The target was a bacterial aminoacrylate peracid reductase.

Target sequence: MKHQTILPDGWPMPKGYSNGILAAKGRTLFLAGQVGWTPEEKFASDKLVPQFEQALKNIKSIVEKAGGSVTDICKMTCFCKDRNQYLESRKELGTIWKQIMGNHYPCMSMIFVVDLLDHPALIEIEAMAVIPD

Starting minibinder: GKKRRFEVWAVAFEPFLDYGGPALAQVSAVVEADDDDEDLEEVEALAERLAQEAEEGAEDPDALVQVQVQELR

Predicted starting complex, target first:
């Protein structure tokens, strides 16, 4: 059984996110916020796009270790420090998304914040997944 | 069994647009599935085809594609 995206009647088609996901029966996986550091906890870049890529790879690694796949991620909340940098990078971020997430779009929030705990982090992504039975 | 009707949409778009930025291509179709078809194979097949059509219609290899399935009634 697959997770089901939910769109109320008459609402416009979402692009790059889902309004709701009704999860299949399974086990819930909570993912701590992932910043763009390597598994050795080192930032290889101080730029948004490489950090975004590494954060998504970290998320994918956690889900796969739990026996799931990126399509099992139901919710993501993204905390980003710089709205203008995000907007200027949208195409590059989308290319990375396609490579890692394919055509899957969790329920999403993008929130711009004053600061993140781990310098030089520019983005932090937390997530929730349901691994189907 | 009875037939269930589904509308399937596919949209190709530039990524992380501010919730409703412009689509590059959009296609839709309706398909019926048997009421007892637990896997909804015809719906999945249509979704895959429309995603490919939207991607090709965008004429941008970097475009993102999203599919939505909605049961009618």
């Amino acid at each position: 059984m697959k997770h089901q995206t939910i769109l109320p009647d008459g609402w416009p088609m979402p692009k790059g996110y889902s309004n709701g996901i009704l999860a299949a029966k399974g086990r819930t996986l909570f993912l701590a916020g992932q910043v763009g550091w390597t598994p050795e906890e080192k930032f290889a870049s101080d730029k948004l796009v490489p950090q975004f890529e590494q954060a998504l790879k970290n998320i994918k690694s956690i889900v796969e270790k739990a026996g799931g796949s990126v399509t099992d991620i139901c919710k993501m909340t993204c905390f980003c420090k710089d709205r203008n940098q995000y907007l200027e990078s949208r195409k590059e971020l989308g290319t990375i998304w396609k490579q890692i997430m394919g055509n899957h779009y969790p329920c999403m929030s993008m929130i711009f914040v004053v600061d993140l705990l781990d310098h030089p982090a520019l983005i932090e992504i937390e997530a929730m997944a349901v691994i189907p039975d | 069994g009875k037939k269930r009707r589904f509308e399937v949409w596919a949209v190709a778009f530039e990524p992380f647009l501010d919730y409703g930025g412009p689509a590059l291509a959009q296609v839709s179709a309706v398909v019926e599935a048997d009421d007892d078809d637990e896997d909804l194979e015809e719906v999945e097949a249509l979704a895959e085809r429309l995603a490919q059509e939207a991607e090709e219609g965008a004429e941008d290899p970097d475009a993102l594609v999203q599919v939505q399935v909605q049961e009618l009634r």

All structures and binding effects here are computed estimates that would need confirming by experiment.

## Mutant 1: W9R, G21D

W9R and G21D gave a binder predicted to be better than the start. Binder R9, on the first strand, lay against target M13 as the tryptophan had, and loop residue D21 kept the backbone hydrogen bond to target K15. These contacts did not explain the gain. This mutant became the parent, the design on which further mutations were made.

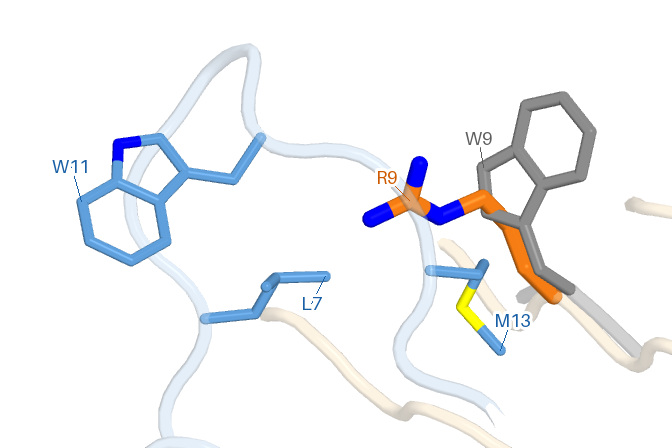
W9R beside target L7, W11 and M13, with the old side chain gray, the new one orange and target residues blue. The close-ups each come from a single predicted structure, whose polar contacts are dashed; the text goes by what most predictions agree on, which may be fewer bonds.

## Mutant 2: R9Q, F13L, D18I, P22L

As a result of R9Q, F13L, D18I and P22L, much predicted affinity was lost. The binder could no longer be placed reliably. Its F13 had rested against target K15, G16 and Y105, while its D18 and P22 had made little or no contact, so the missing ring was one plausible cause.

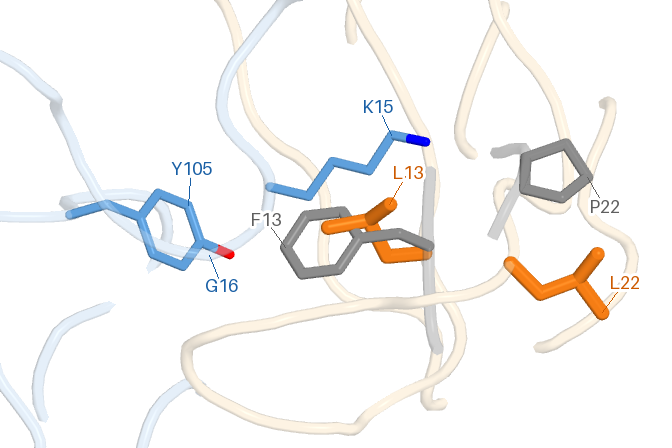
F13L and P22L with target K15, G16 and Y105.

## Mutant 3: F16E, L17A

The binder with F16E and L17A was predicted to outbind the parent. Its loop gave up the phenylalanine's contacts with target L93, G94 and W97. Instead, both new residues formed backbone hydrogen bonds to target R90, and binder D18 gained a salt bridge to it. An acidic loop may have suited this basic stretch of helix. Both mutations were kept.

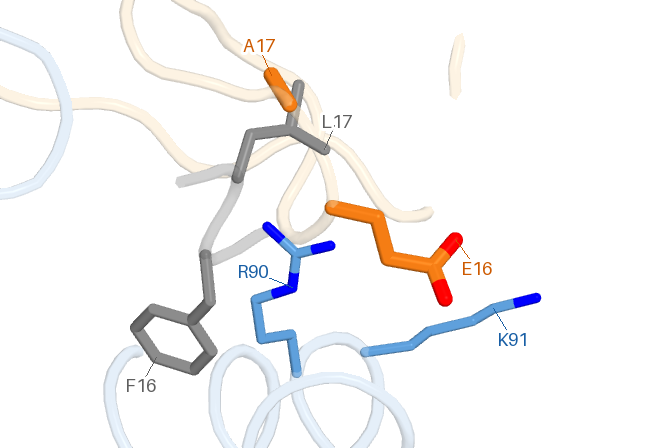
F16E and L17A near target R90 and K91, with the old binder laid onto the new pose.

## Mutant 4: V11I, D35E, E55D, Q66N

For the V11I, D35E, E55D and Q66N variant, binding was expected to be stronger than the parent's. On the binder's third strand, N66 hydrogen-bonded to the backbone of target P14, K15 and Y17, where glutamine had reached G16 and Y17. The shorter amide perhaps fitted that loop better.

Binder I11 touched target K15 as well as M13, binder D55 preserved a salt bridge to target K98, and binder E35 made no lasting contact. All four were carried forward, their separate effects unknown.

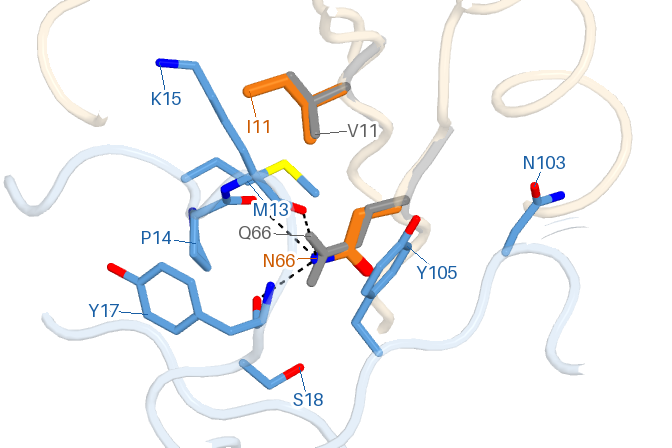
Q66N and V11I with target M13, P14, K15, Y17 and Y105.

## Mutant 5: A33V, V69T

A33V and V69T left predicted binding about unchanged. Binder position 33 made no consistent contact, and position 69 held target T5 through backbone hydrogen bonds, which threonine also supplied. Neither mutation was kept.

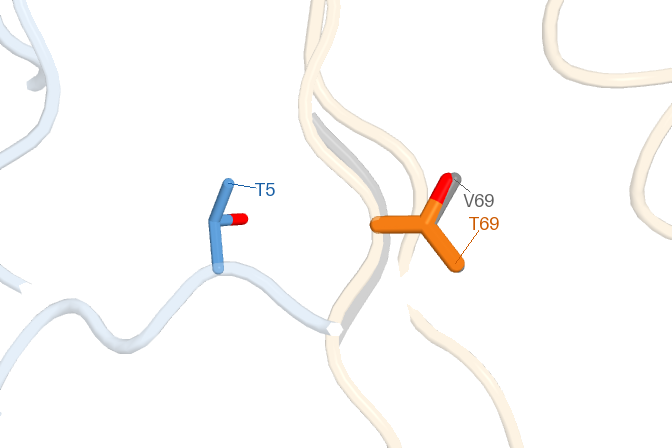
V69T beside target T5.

## Mutant 6: A10E, P15R, E44I, Q70D

With A10E, P15R, E44I and Q70D in place, the modelled binder fell far behind the parent. No dependable complex emerged. E44I removed the binder helix's charge partner for target K2, while P15R put a positive charge where proline had touched target K91. Either could have hurt, as could the two new acids.

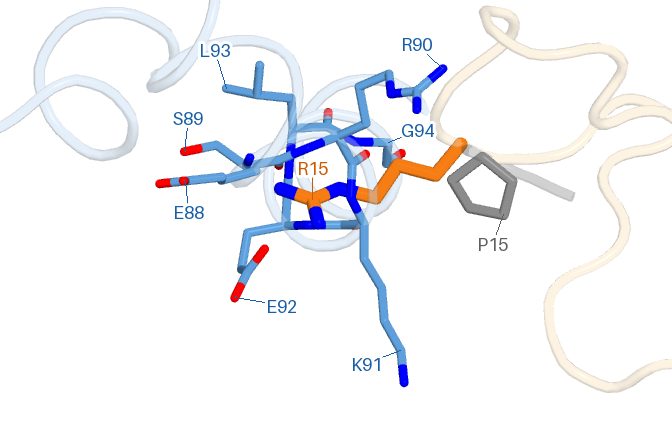
P15R laid onto the parent's pose, near target R90, K91 and G94.

## Mutant 7: V65I, Q68L

V65I and Q68L made for a far poorer predicted binder, with no trustworthy bound structure. Binder V65 had touched target N103, while binder Q68 had nestled against target T5, M13 and P14 and hydrogen-bonded to S18. Leucine's side chain could not make that bond, which may have contributed.

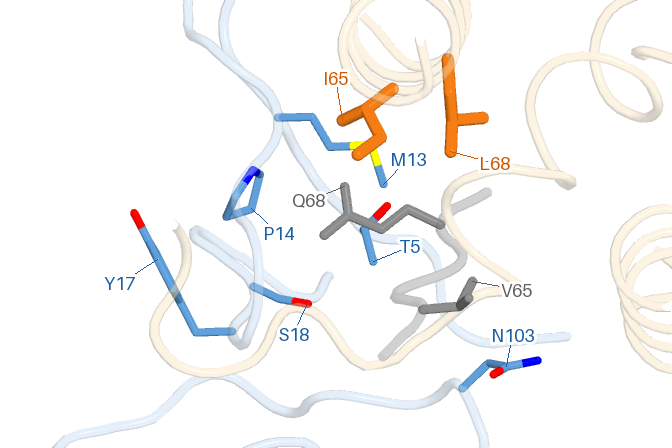
Q68L and V65I laid onto the parent's pose, with target T5, M13, S18 and N103.

## Mutant 8: L64F, V67R

As a result of L64F and V67R, computed affinity dropped sharply, and the binder's placement became uncertain. Its L64 had sat against target G94 and K98, and its V67 had paired backbones with target N103. Bulkier side chains may have obstructed this close approach.

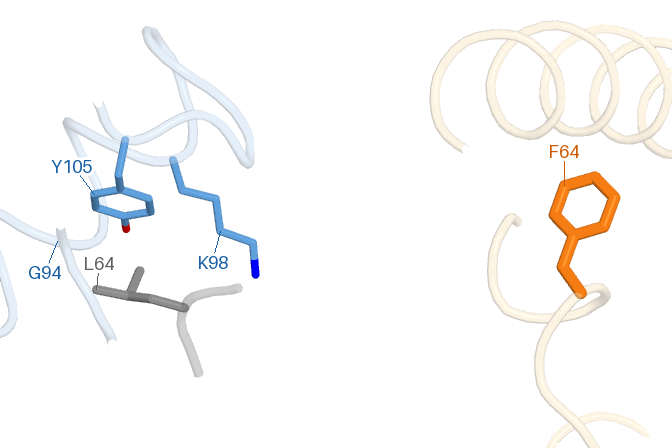
L64F laid onto the parent's pose, beside target G94, K98 and Y105.

## Mutant 9: F13H, D62N

The binder with F13H and D62N was predicted to underperform the parent. Histidine gained a hydrogen bond to the backbone of target G16 but lost contact with target Y105, and neutral binder N62 gave up the salt bridge to target K91. The new bond apparently did not cover the losses.

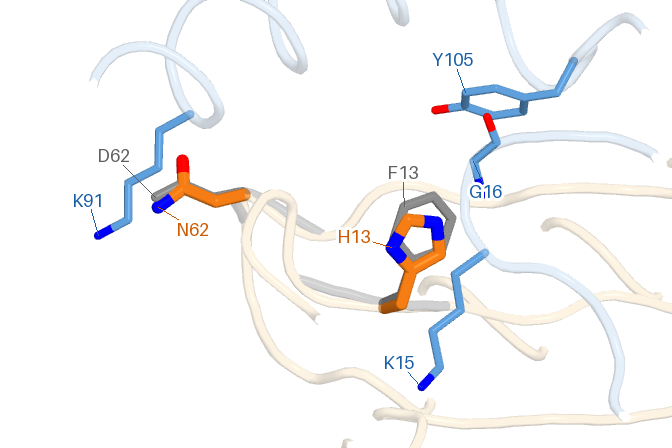
F13H and D62N with target K15, G16, K91 and Y105.

## Mutant 10: E16F, D21T

For the E16F and D21T variant, binding was expected to be much weaker than the parent's. The restored phenylalanine reached target F52, Y86, R90, L93, G94 and W97, and binder T21 kept its backbone bond to target K15. Elsewhere, binder R9, P15 and A17 lost contacts. Seating the ring may have shifted the rest of the binder unfavorably.

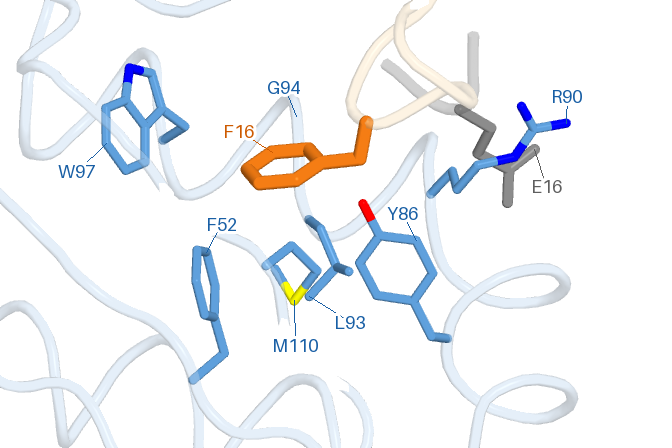
E16F among target F52, Y86, R90, L93 and W97, with the old binder laid onto the new pose.

## Mutant 11: F13W, A63W

F13W and A63W weakened predicted binding. Both tryptophans kept their predecessors' contacts without adding any. Meanwhile binder A17 let go of target K15, and binder D18 lost its salt bridge to target R90, suggesting that the extra bulk disturbed the binder's loop.

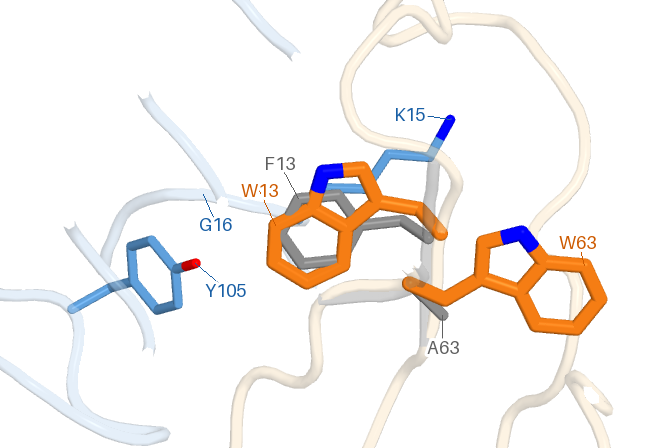
F13W and A63W with target K15, G16 and Y105.

## Mutant 12: I11V, A17R, N66D, V67K

With I11V, A17R, N66D and V67K in place, the binder was predicted to trail the parent badly, and no convincing complex formed. One possible reason was that binder D66, unlike asparagine, could not donate side-chain hydrogen bonds to the target's backbone. The new positive charges may also have been unwelcome on this lysine-rich surface.

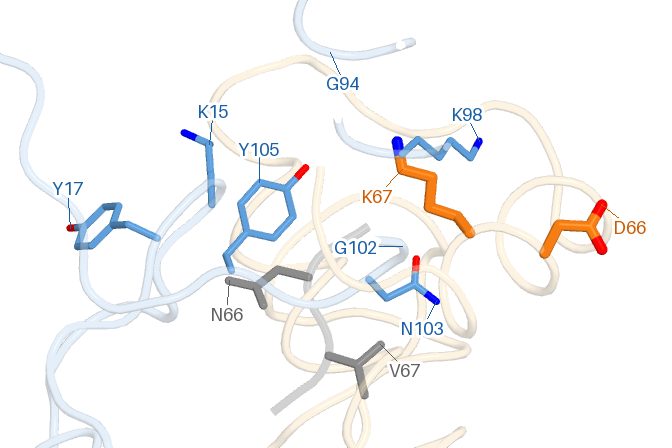
N66D and V67K laid onto the parent's pose, with target K15, Y17, N103 and Y105.

## Mutant 13: V67S, E71H

V67S and E71H yielded a far poorer predicted binder, without a well-defined position on the target. Serine offered less surface to lay against target N103, and histidine replaced a glutamate that had hydrogen-bonded to target Q4. Either might have loosened the third strand's hold.

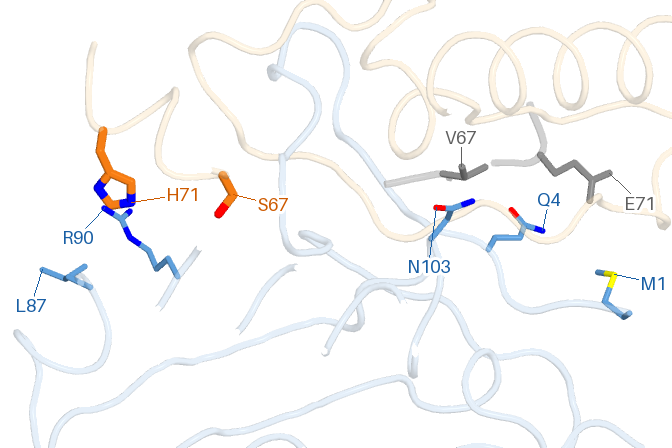
V67S and E71H laid onto the parent's pose, with target Q4 and N103.

## Mutant 14: E14S, V69T

As a result of E14S and V69T, predicted affinity was essentially neither gained nor lost. Binder position 14 had no stable target contact before or after, and binder T69 again preserved the backbone bonds to target T5. The parent stayed.

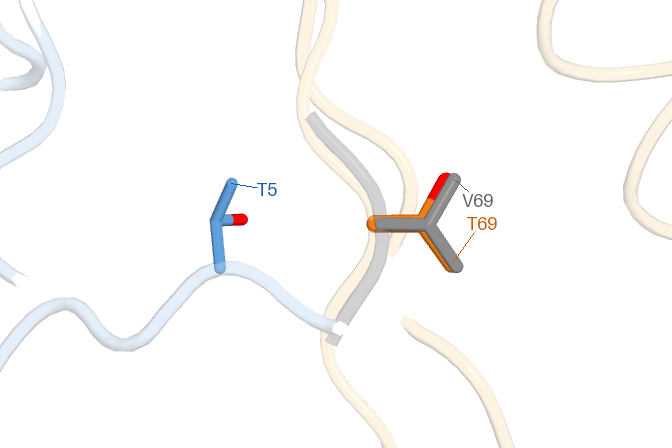
V69T next to target T5.

## Mutant 15: R9M, I11V, F13T, V65S

The binder with R9M, I11V, F13T and V65S was predicted to fall well short of the parent, and its binding mode was unresolved. Three mutations altered the first-strand face that had covered target L7, M13, K15, G16 and Y105, plausibly leaving too little contact there.

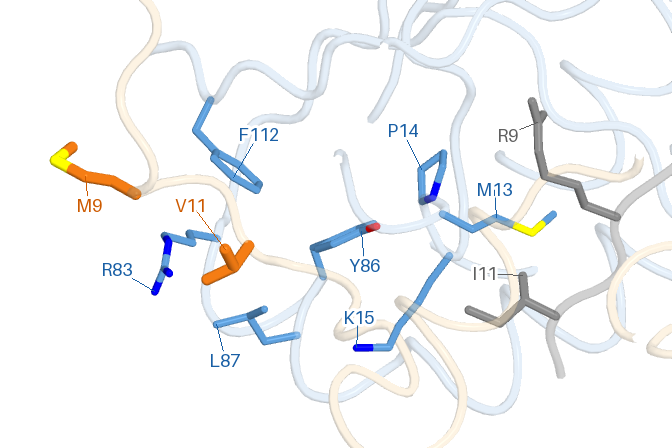
R9M and I11V laid onto the parent's pose, with target M13, P14 and K15.

## Mutant 16: L64D, E71Q

For the L64D and E71Q variant, binding was expected to be far weaker. Binder D64 only grazed target G94, K98 and Y105, and binder Q71 retained just its backbone bond to target Q4. Despite the nearby lysine, an acid seemed a poor substitute for leucine's nonpolar surface.

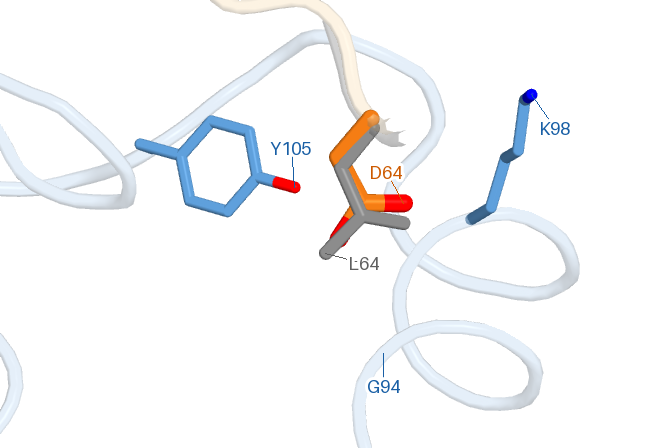
L64D with target G94, K98 and Y105.

## Mutant 17: R9Q, Q68Y

R9Q and Q68Y weakened modelled binding. The tyrosine extended to target I6 and L7, trading the hydrogen bond to target S18 for one to the backbone of N19. But binder Q9 lost target L7, and binder A17, D18 and N66 each lost an interaction, perhaps outweighing the local gain.

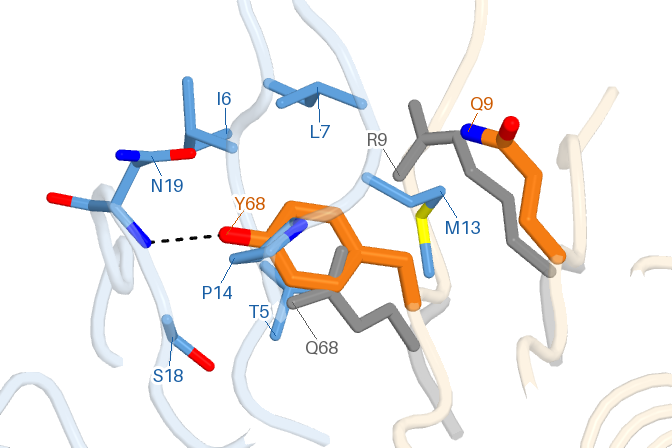
Q68Y and R9Q with target I6, L7, M13, S18 and N19.

## Mutant 18: I11F, P22D, V69N, Q70T

With I11F, P22D, V69N and Q70T in place, the binder looked far weaker than the parent in the predictions, which settled on no reliable complex. Phenylalanine may have crowded target M13 and K15, and binder T70 may have been too short to keep glutamine's bond to the backbone of target L7.

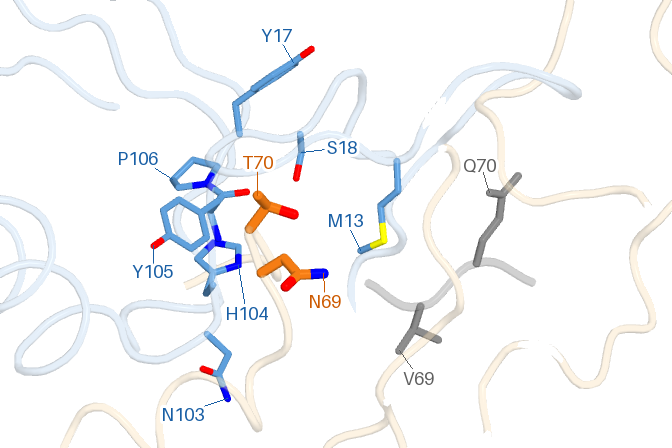
Q70T and V69N laid onto the parent's pose, with target M13, Y17, S18 and Y105.

## What the predictions favored

The best design was mutant 4, predicted to bind far better than the start. It carried W9R, V11I, F16E, L17A, G21D, D35E, E55D and Q66N.

Final sequence: GKKRRFEVRAIAFEPEADYGDPALAQVSAVVEADEDDEDLEEVEALAERLAQEADEGAEDPDALVNVQVQELR

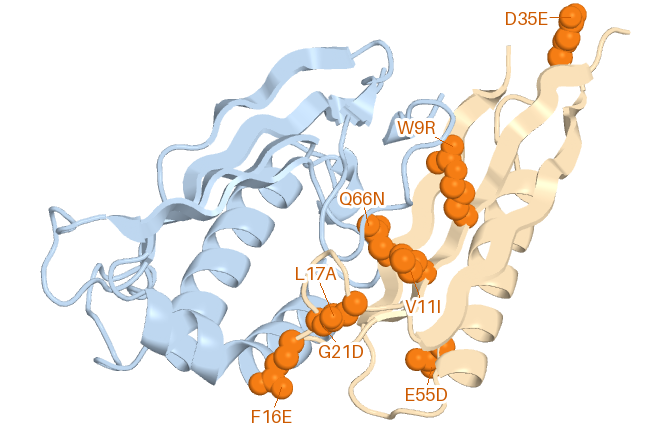
The final complex, with the target pale blue, the binder pale orange and side chains that differ from the start as orange spheres.

Because mutations always came in groups, preferences at single positions remained inferences. On the binder's first strand, the predictions favored R9, I11 and F13 covering the target's M13 to G16 loop. Every mutant that replaced F13 fared worse.

On the third strand, they favored medium-sized nonpolar side chains at binder L64, V65 and V67, and hydrogen-bonding amides at N66, Q68 and Q70. Position 69, which bound through its backbone, accepted valine or threonine. Around this core, they favored acids at binder D18, E44, D55 and D62, facing target R90, K2, K98 and K91 respectively, plus binder E16 and a small A17 in the loop.

The predictions argued against charge at binder positions 64 and 67, and against adding aromatic bulk. Rings at binder positions 16 and 68 touched more of the target, yet both came with lost contacts elsewhere and weaker predicted binding.